# Interface variants of a minibinder against a Thermotogota phosphoesterase

The starting design is an 85-residue minibinder that sets its second and third helices, and the loop between them, against a largely helical patch of a Thermotogota phosphoesterase.

Target, possibly a single domain of the protein: MKLLLVSDTHVPVYLKSLPSSLIELAKQMDVVVGLGDYVDLNTVLELKSAARNFYAVHGNMDEIDVKETLPQTLAIRIAGLNVGLCHGWGPPQQIRERILKLFEEKPHVIFYGHTHFPDDSHIEETRFINPGSFGENGSVAVVEICNSQLKVSFKKLPIV

Starting design: SRRDTEEIVRIAKDYLDYKRNEPYDPEIDKKHRRKLAAVMVMGPLRPTEDNVRFWDLLLRVILRPASPEEIEDVIRAGEEYLKNQ

Computed backbone of the complex, before any changes:
Amino acid sequence: MKLLLVSDTHVPVYLKSLPSSLIELAKQMDVVVGLGDYVDLNTVLELKSAARNFYAVHGNMDEIDVKETLPQTLAIRIAGLNVGLCHGWGPPQQIRERILKLFEEKPHVIFYGHTHFPDDSHIEETRFINPGSFGENGSVAVVEICNSQLKVSFKKLPIV
Amino acid sequence: SRRDTEEIVRIAKDYLDYKRNEPYDPEIDKKHRRKLAAVMVMGPLRPTEDNVRFWDLLLRVILRPASPEEIEDVIRAGEEYLKNQ
């Protein structure tokens, strides 16, 4: 199973629109995960339209329509793993600890954003994956789940 | 997808009723459009060759305040899609 993680696209602030490179990659995935700061509802709908399966949360800079359409956090089960979604908030210091506290039962993996820095790390048995910022530098993460194990690949896509 | 389409049609009919019978209020208009967006974004419904017209009409209605005619077009397209399932 292949997941595309996308965060911090910042359309139309950083980019005029999502480039075809991202849309075509999204169409090849089993799941697309939106991690916030899109920042408008049209951008969310473009990702949804490209995705076979779509899960999404809102971020700090999202317009009110996005914040009122999407949840702040989401707990889902994908390929036998408990997965938490949260954009995150505040300074990058201890952001993962703050996010972890939002989930009553600790997920196997948490996907997050906000920092604009790619991350693949652990707190105890919970893995944290952040794709970095798509809008700033074309950063995404491809997560492959096989036999309850995750392989994370960070990619940079053209943003023009 | 059938259940999501039925729910979208129901919400669109409520939105049409509002547009015909009540004075415009941007907060209420957004509330109707957000209900449509939530089903469209969070549910399993996705664009296909068979529903692309319905999907495109939905995008138009969600992204900005819609006329009664645009809402009627969503309802008609959704009902036609349901008949062909």
């Amino acid at each position: 199973m292949k997941l595309l993680l996308v965060s911090d696209t910042h359309v139309p602030v950083y980019l005029k629109s999502l480039p075809s490179s991202l849309i075509e990659l999204a169409k090849q995935m089993d799941v697309v995960v939106g991690l916030g700061d899109y920042v408008d509802l049209n951008t969310v709908l473009e990702l949804k339209s490209a995705a076979r399966n779509f899960y999404a949360v809102h971020g700090n800079m999202d317009e009110i329509d996005v914040k009122e359409t999407l949840p702040q956090t989401l707990a889902i089960r994908i390929a036998g793993l408990n997965v938490g979604l949260c954009h995150g908030w505040g300074p990058p210091q201890q952001i993962r600890e703050r996010i972890l506290k939002l989930f009553e039962e600790k997920p196997h993996v948490i996907f997050y954003g906000h920092t604009h820095f790619p991350d693949d790390s652990h707190i105890e048995e919970t893995r944290f994956i952040n794709p970095g910022s798509f809008g700033e530098n074309g950063s995404v993460a491809v997560v492959e789940i096989c036999n309850s194990q995750l392989k994370v690949s960070f990619k940079k896509l053209p943003i023009v | 997808s059938r259940r999501d389409t039925e729910e979208i049609v129901r919400i669109a009919k409520d939105y049409l009723d509002y547009k015909r019978n009540e004075p415009y209020d941007p907060e209420i208009d957004k509330k109707h459009r957000r209900k449509l967006a939530a089903v469209m974004v969070m549910g399993p419904l996705r664009p296909t060759e068979d529903n692309v017209r319905f999907w495109d009409l939905l995008l138009r209605v969600i992204l900005r305040p819609a006329s009664p005619e645009e809402i009627e077009d969503v309802i008609r397209a959704g009902e036609e899609y349901l008949k062909n399932q």

All structures here are computed, and all outcomes are judged from the predicted interface rather than measured.

On binder helix 2, Arg34 forms a salt bridge with target Glu68, Val41 nestles against target Val44, Leu45 and Phe54, and Met42 rests on target Pro71. Binder residues Met40, Val41, Gly43 and Leu45 make backbone hydrogen bonds to target Lys48. On helix 3, Trp55 lies across target Lys48 and Ser49, while Leu63 covers target Leu41, Asn42 and Leu45. Each variant is built from the best design so far, the incumbent.

## Variant 1

Predicted binding under Val41Phe and Trp55His is severely impaired. No reliable bound arrangement emerges. Phenylalanine may crowd the valine's nonpolar site, and histidine may cover target Lys48 and Ser49 less well than tryptophan. The starting design stays.

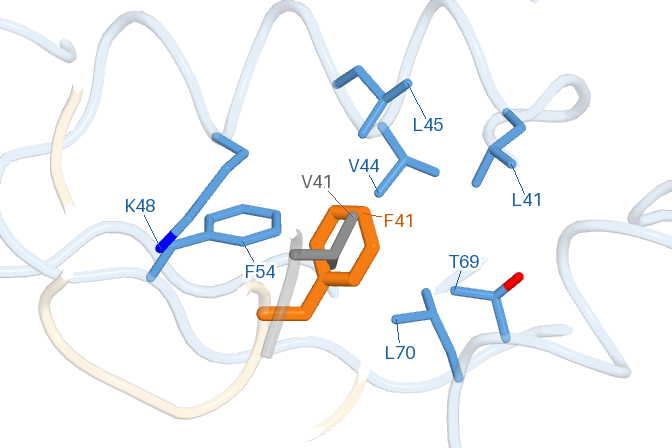
Val41Phe near target Val44, Leu45 and Phe54, with the old side chain gray, the new one orange and target residues blue. In every panel, a dashed line is a polar contact in that particular model; the text goes by what most predictions agree on, which may be fewer bonds.

## Variant 2

Judged against the incumbent, Gly43Asn with Trp55Val confers greatly diminished predicted binding. The binder's placement becomes uncertain. Losing glycine may distort the loop that bonds to target Lys48, and valine cannot offer tryptophan's broad face or a side-chain hydrogen bond to target Ser49.

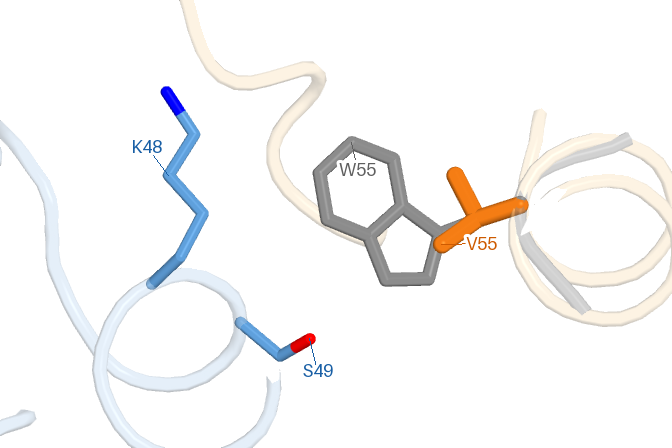
Trp55Val beside target Lys48 and Ser49, with the variant overlaid on the incumbent's pose.

## Variant 3

For Lys30Arg and Leu59Val, predicted binding improves greatly. Binder Lys30 only grazes target Asp65, whereas arginine forms a salt bridge with target Glu68, suiting this acidic stretch. The shorter Val59 gives up most of leucine's contact with target Leu45. Their contributions cannot be separated, and both replacements enter the incumbent.

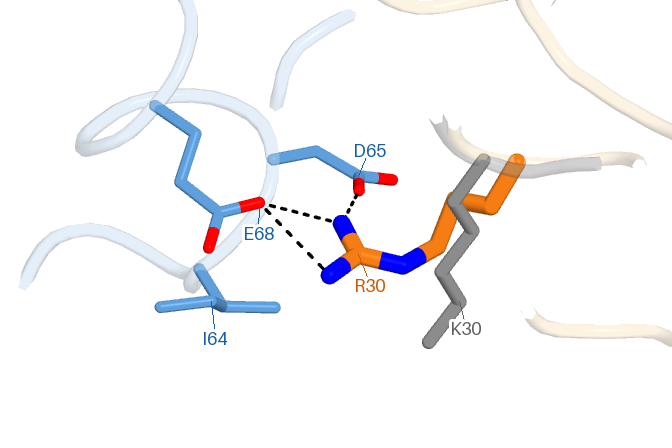
Lys30Arg with target Ile64, Asp65 and Glu68.

## Variant 4

Under Arg34Lys and Leu63Arg, modelled binding is heavily impaired. In the incumbent, Arg34 leans on target Glu68 and Leu63 covers target Leu41 and Leu45, but the variant yields no dependable complex to compare. Placing a charge against those leucines is a plausible cost.

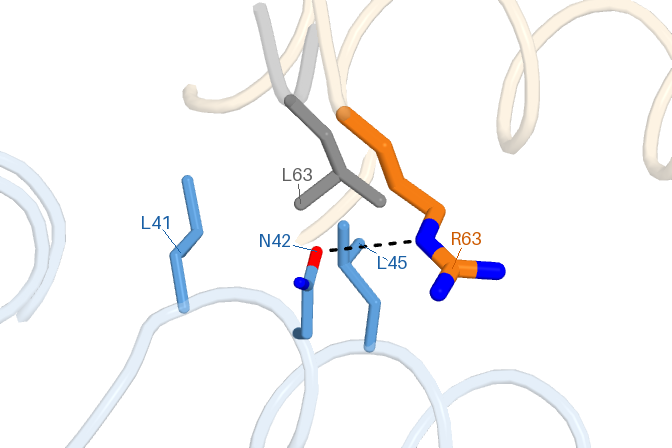
Leu63Arg with target Leu41, Asn42 and Leu45.

## Variant 5

Ala37Leu with Arg46Lys confers diminished predicted binding. Leu37 turns alanine's faint contacts into packing against target Leu41, Leu45 and Thr69, and Lys46 keeps arginine's contact with target Arg52. However, binder Arg30 loses its salt bridge, and binder Val41 loses its bond to target Lys48 and its packing against Thr69. The added bulk may displace neighbouring contacts.

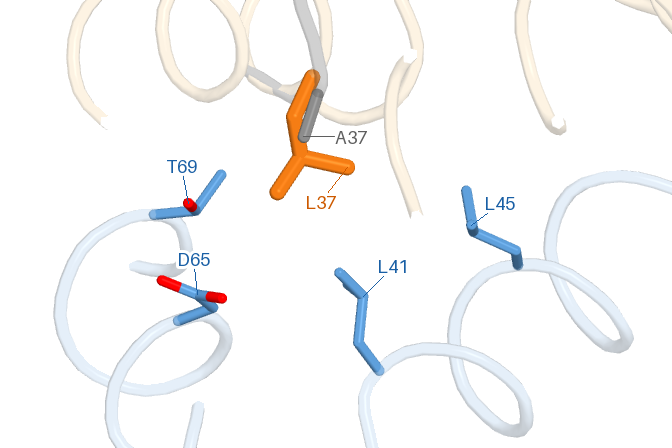
Ala37Leu among target Leu41, Leu45, Asp65 and Thr69.

## Variant 6

With Arg30Tyr and Arg34Asn, computed binding persists essentially unchanged. Tyr30 trades the salt bridge for packing against target Asp65 and Glu68 and a hydrogen bond to the latter. Asn34 leaves target Glu68 and bonds to Thr69. Neutral contacts seem able to stand in for charged ones here. The incumbent is retained.

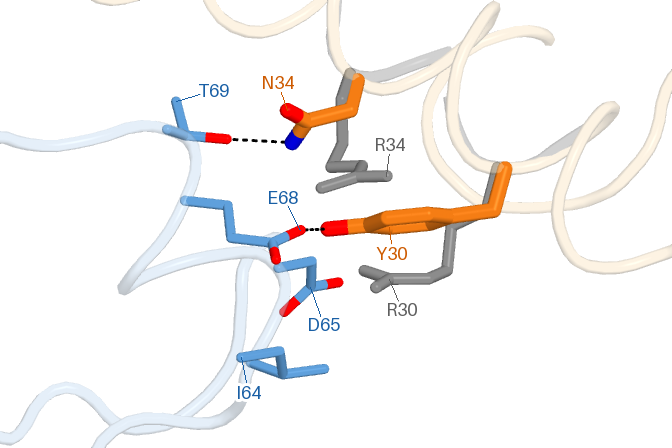
Arg30Tyr and Arg34Asn near target Asp65, Glu68 and Thr69.

## Variant 7

Predicted binding under Met40Leu and Met42Gln is roughly preserved. Leu40 keeps the backbone bond to target Lys48 but loses methionine's packing against target Leu45. Gln42 exchanges contact with target Pro71 for a hydrogen bond to the backbone of target Thr69, and binder Val41 loses its backbone bond. Gains and losses may balance, and neither replacement is kept.

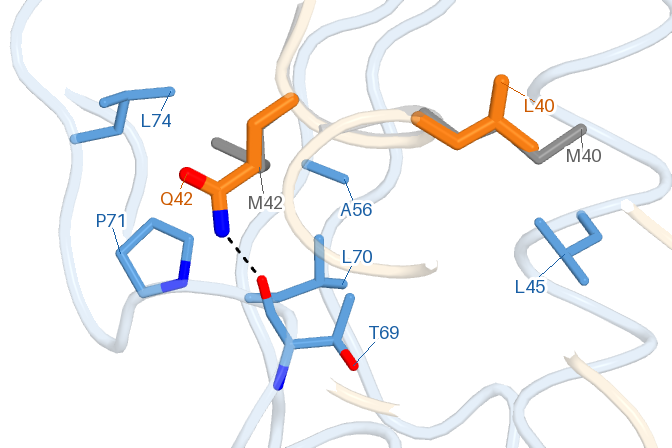
Met40Leu and Met42Gln with target Leu45, Thr69 and Pro71.

## Variant 8

Against the incumbent, Arg46Asp with Pro47His confers sharply diminished modelled binding. Arg46 lies against target Arg52, but the shorter aspartate finds no lasting partner despite its complementary charge. His47 touches target Ser49 as proline does. Hydrogen bonds from binder Met40 to target Lys48 and from binder Trp55 to target Ser49 disappear, suggesting a disturbance beyond the loop.

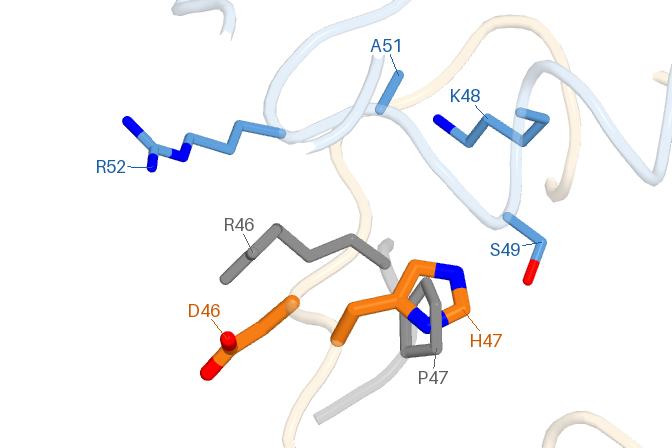
Arg46Asp and Pro47His beside target Lys48, Ser49 and Arg52.

## Variant 9

For Arg30Val and Met40Leu, predicted binding improves. Val30 surrenders the salt bridge and merely brushes target Asp65. Leu40 again keeps its backbone bond while releasing target Leu45, and binder Val41 loses its bond to target Lys48. These losses do not explain the gain. Both replacements are carried forward.

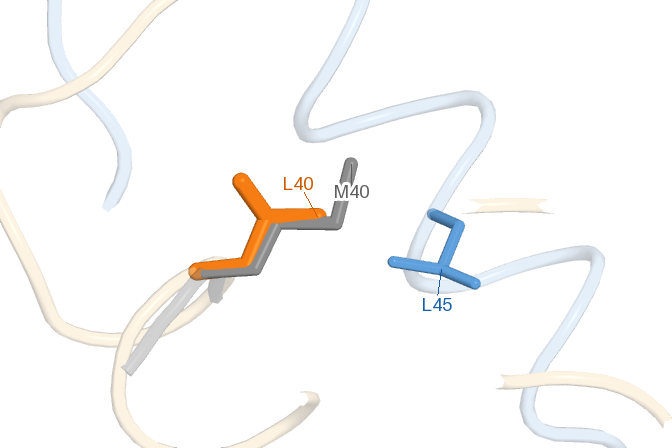
Met40Leu beside target Leu45.

## Variant 10

Under Val41Trp and Leu63Ser, computed binding is severely impaired. The complex cannot be placed with confidence. Tryptophan is probably too large for valine's seat against target Val44, Phe54 and Thr69, while small, polar serine would leave target Leu41 and Leu45 poorly covered.

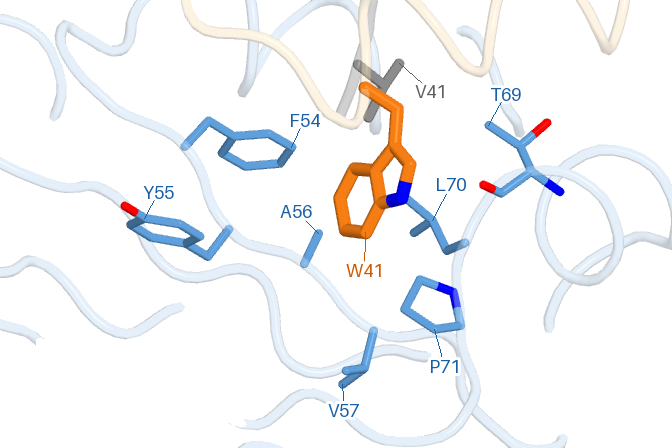
Val41Trp near target Phe54, Thr69 and Leu70, with the variant overlaid on the incumbent's pose.

## Variant 11

Arg34Ile with Pro47Gln confers greatly improved predicted binding. The incumbent's Arg34 pairs with the charge of target Asp65 and rests on Glu68, whereas isoleucine packs against both, perhaps fitting their nonpolar carbons. Gln47 retains little of proline's contact with target Ser49, and binder Arg46 now sits close to the like charge of target Arg52. Neither replacement can be credited alone, and both join the incumbent.

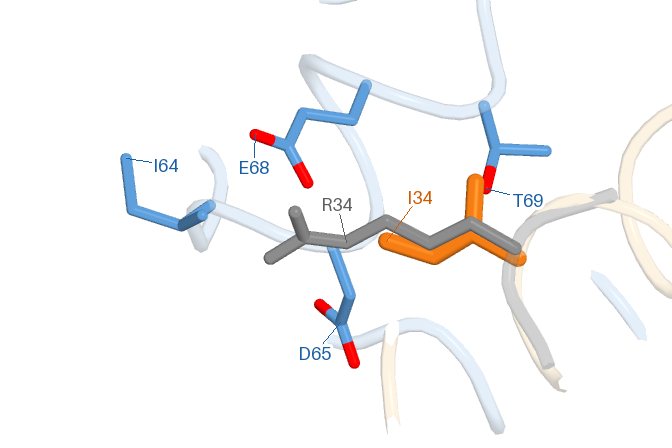
Arg34Ile with target Asp65, Glu68 and Thr69.

## Variant 12

With Ala37Phe and Met42Gln, modelled binding deteriorates. Phe37 engages target Leu41, Val44, Leu45 and Thr69, far beyond alanine's reach, and Gln42 again swaps target Pro71 for the Thr69 backbone. Binder Val41 gains contact with target Lys48 but loses Phe54, and binder Ile34 leaves target Glu68. As in variant 5, filling position 37 may unseat its neighbours.

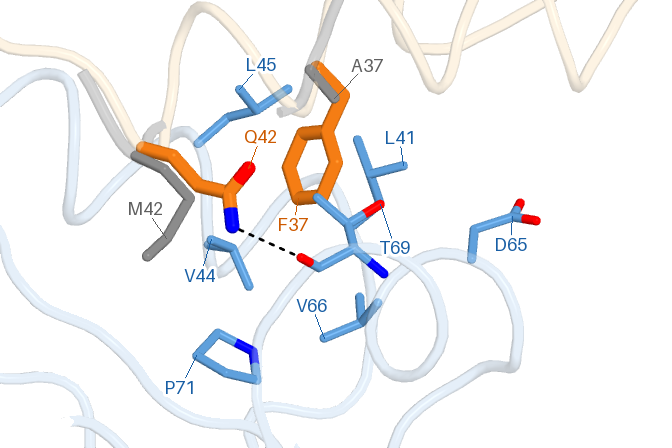
Ala37Phe and Met42Gln among target Leu41, Leu45, Thr69 and Pro71.

## Variant 13

Predicted binding under Met42Arg and Leu63Lys is impaired. Arg42 bonds to the backbone of target Thr69 instead of resting on Pro71. Lys63 bonds to target Asn42 but gives up leucine's packing there and against target Leu41 and Leu45. The hydrogen bonds apparently do not repay the lost nonpolar contact.

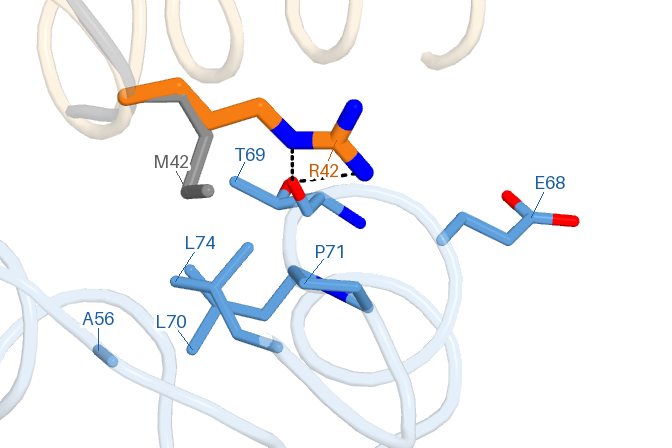
Met42Arg near target Thr69, Leu70 and Pro71.

## Variant 14

Judged against the incumbent, the binder replacements Leu45Gln and Leu63Met confer greatly diminished computed binding. Gln45 keeps the backbone bond to target Lys48, and Met63 meets the same target residues as leucine. The contacts leave this drop unexplained.

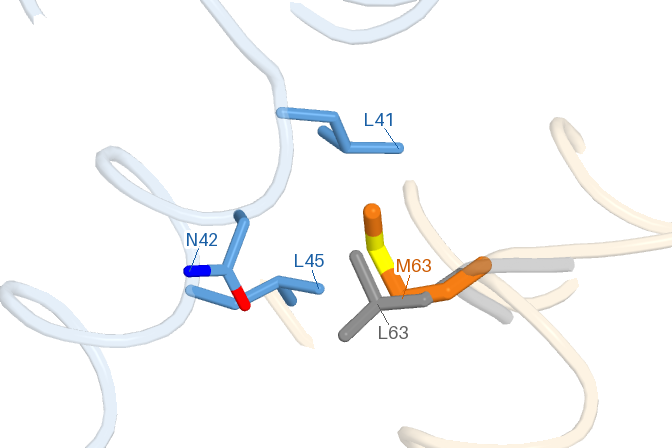
Leu63Met with target Leu41, Asn42 and Leu45.

## Variant 15

For Val41Leu and Leu63Tyr, predicted binding deteriorates sharply. The new leucine keeps target Val44 and adds Leu45, Lys48 and Leu70, but loses Phe54. Tyr63 keeps only target Asn42. Binder Arg46 moves away from the charge of target Arg52, yet a poorer fit at the nonpolar patch probably outweighs any relief.

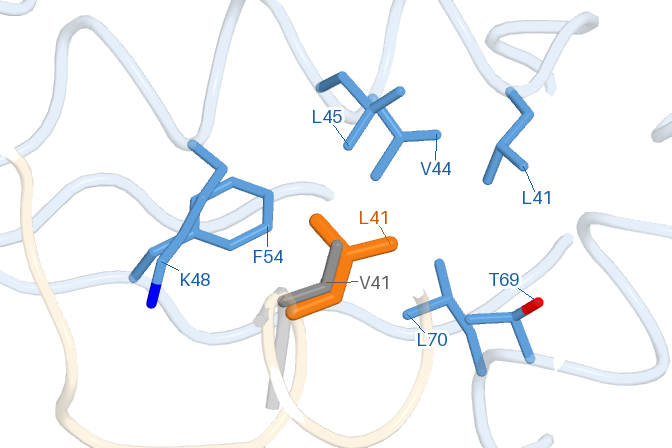
Val41Leu among target Val44, Leu45, Lys48, Phe54 and Leu70.

## The final design and what the target favors

Variant 11 is the best overall, with predicted binding far better than the start. It carries Lys30Val, Arg34Ile, Met40Leu, Pro47Gln and Leu59Val.

Final design: SRRDTEEIVRIAKDYLDYKRNEPYDPEIDVKHRIKLAAVLVMGPLRQTEDNVRFWDLLVRVILRPASPEEIEDVIRAGEEYLKNQ

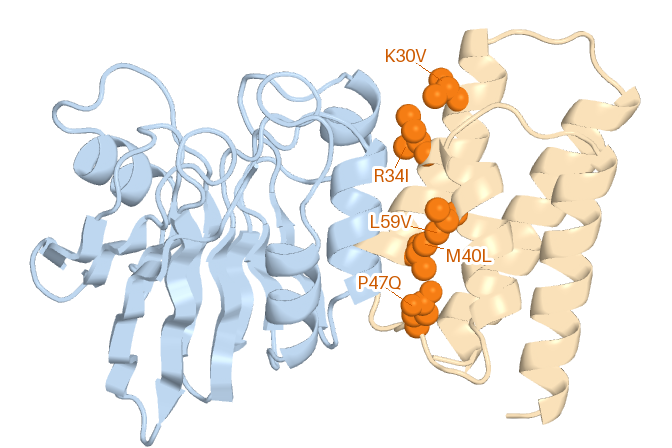
The final complex, with the target pale blue, the binder pale orange and side chains that differ from the start as orange spheres.

Because replacements come in pairs, preferences at single positions are inferences. The predictions favor a compact valine at binder position 41 against target Val44 and Phe54, leucine at 63 over target Leu41 and Leu45, and tryptophan at 55 across target Lys48 and Ser49. They also favor keeping binder Gly43, Leu45 and Arg46 in the loop, with backbone bonds from positions 40, 43 and 45 holding target Lys48.

Binder Met42 covers target Pro71, although glutamine is tolerated in one pairing. Target Asp65 and Glu68 do not appear to need a countercharge, since the best design faces them with nonpolar Val30 and Ile34. The predictions disfavor extra bulk at binder positions 37 and 41, smaller side chains at 55, and departures from leucine at 63, even when new contacts appear.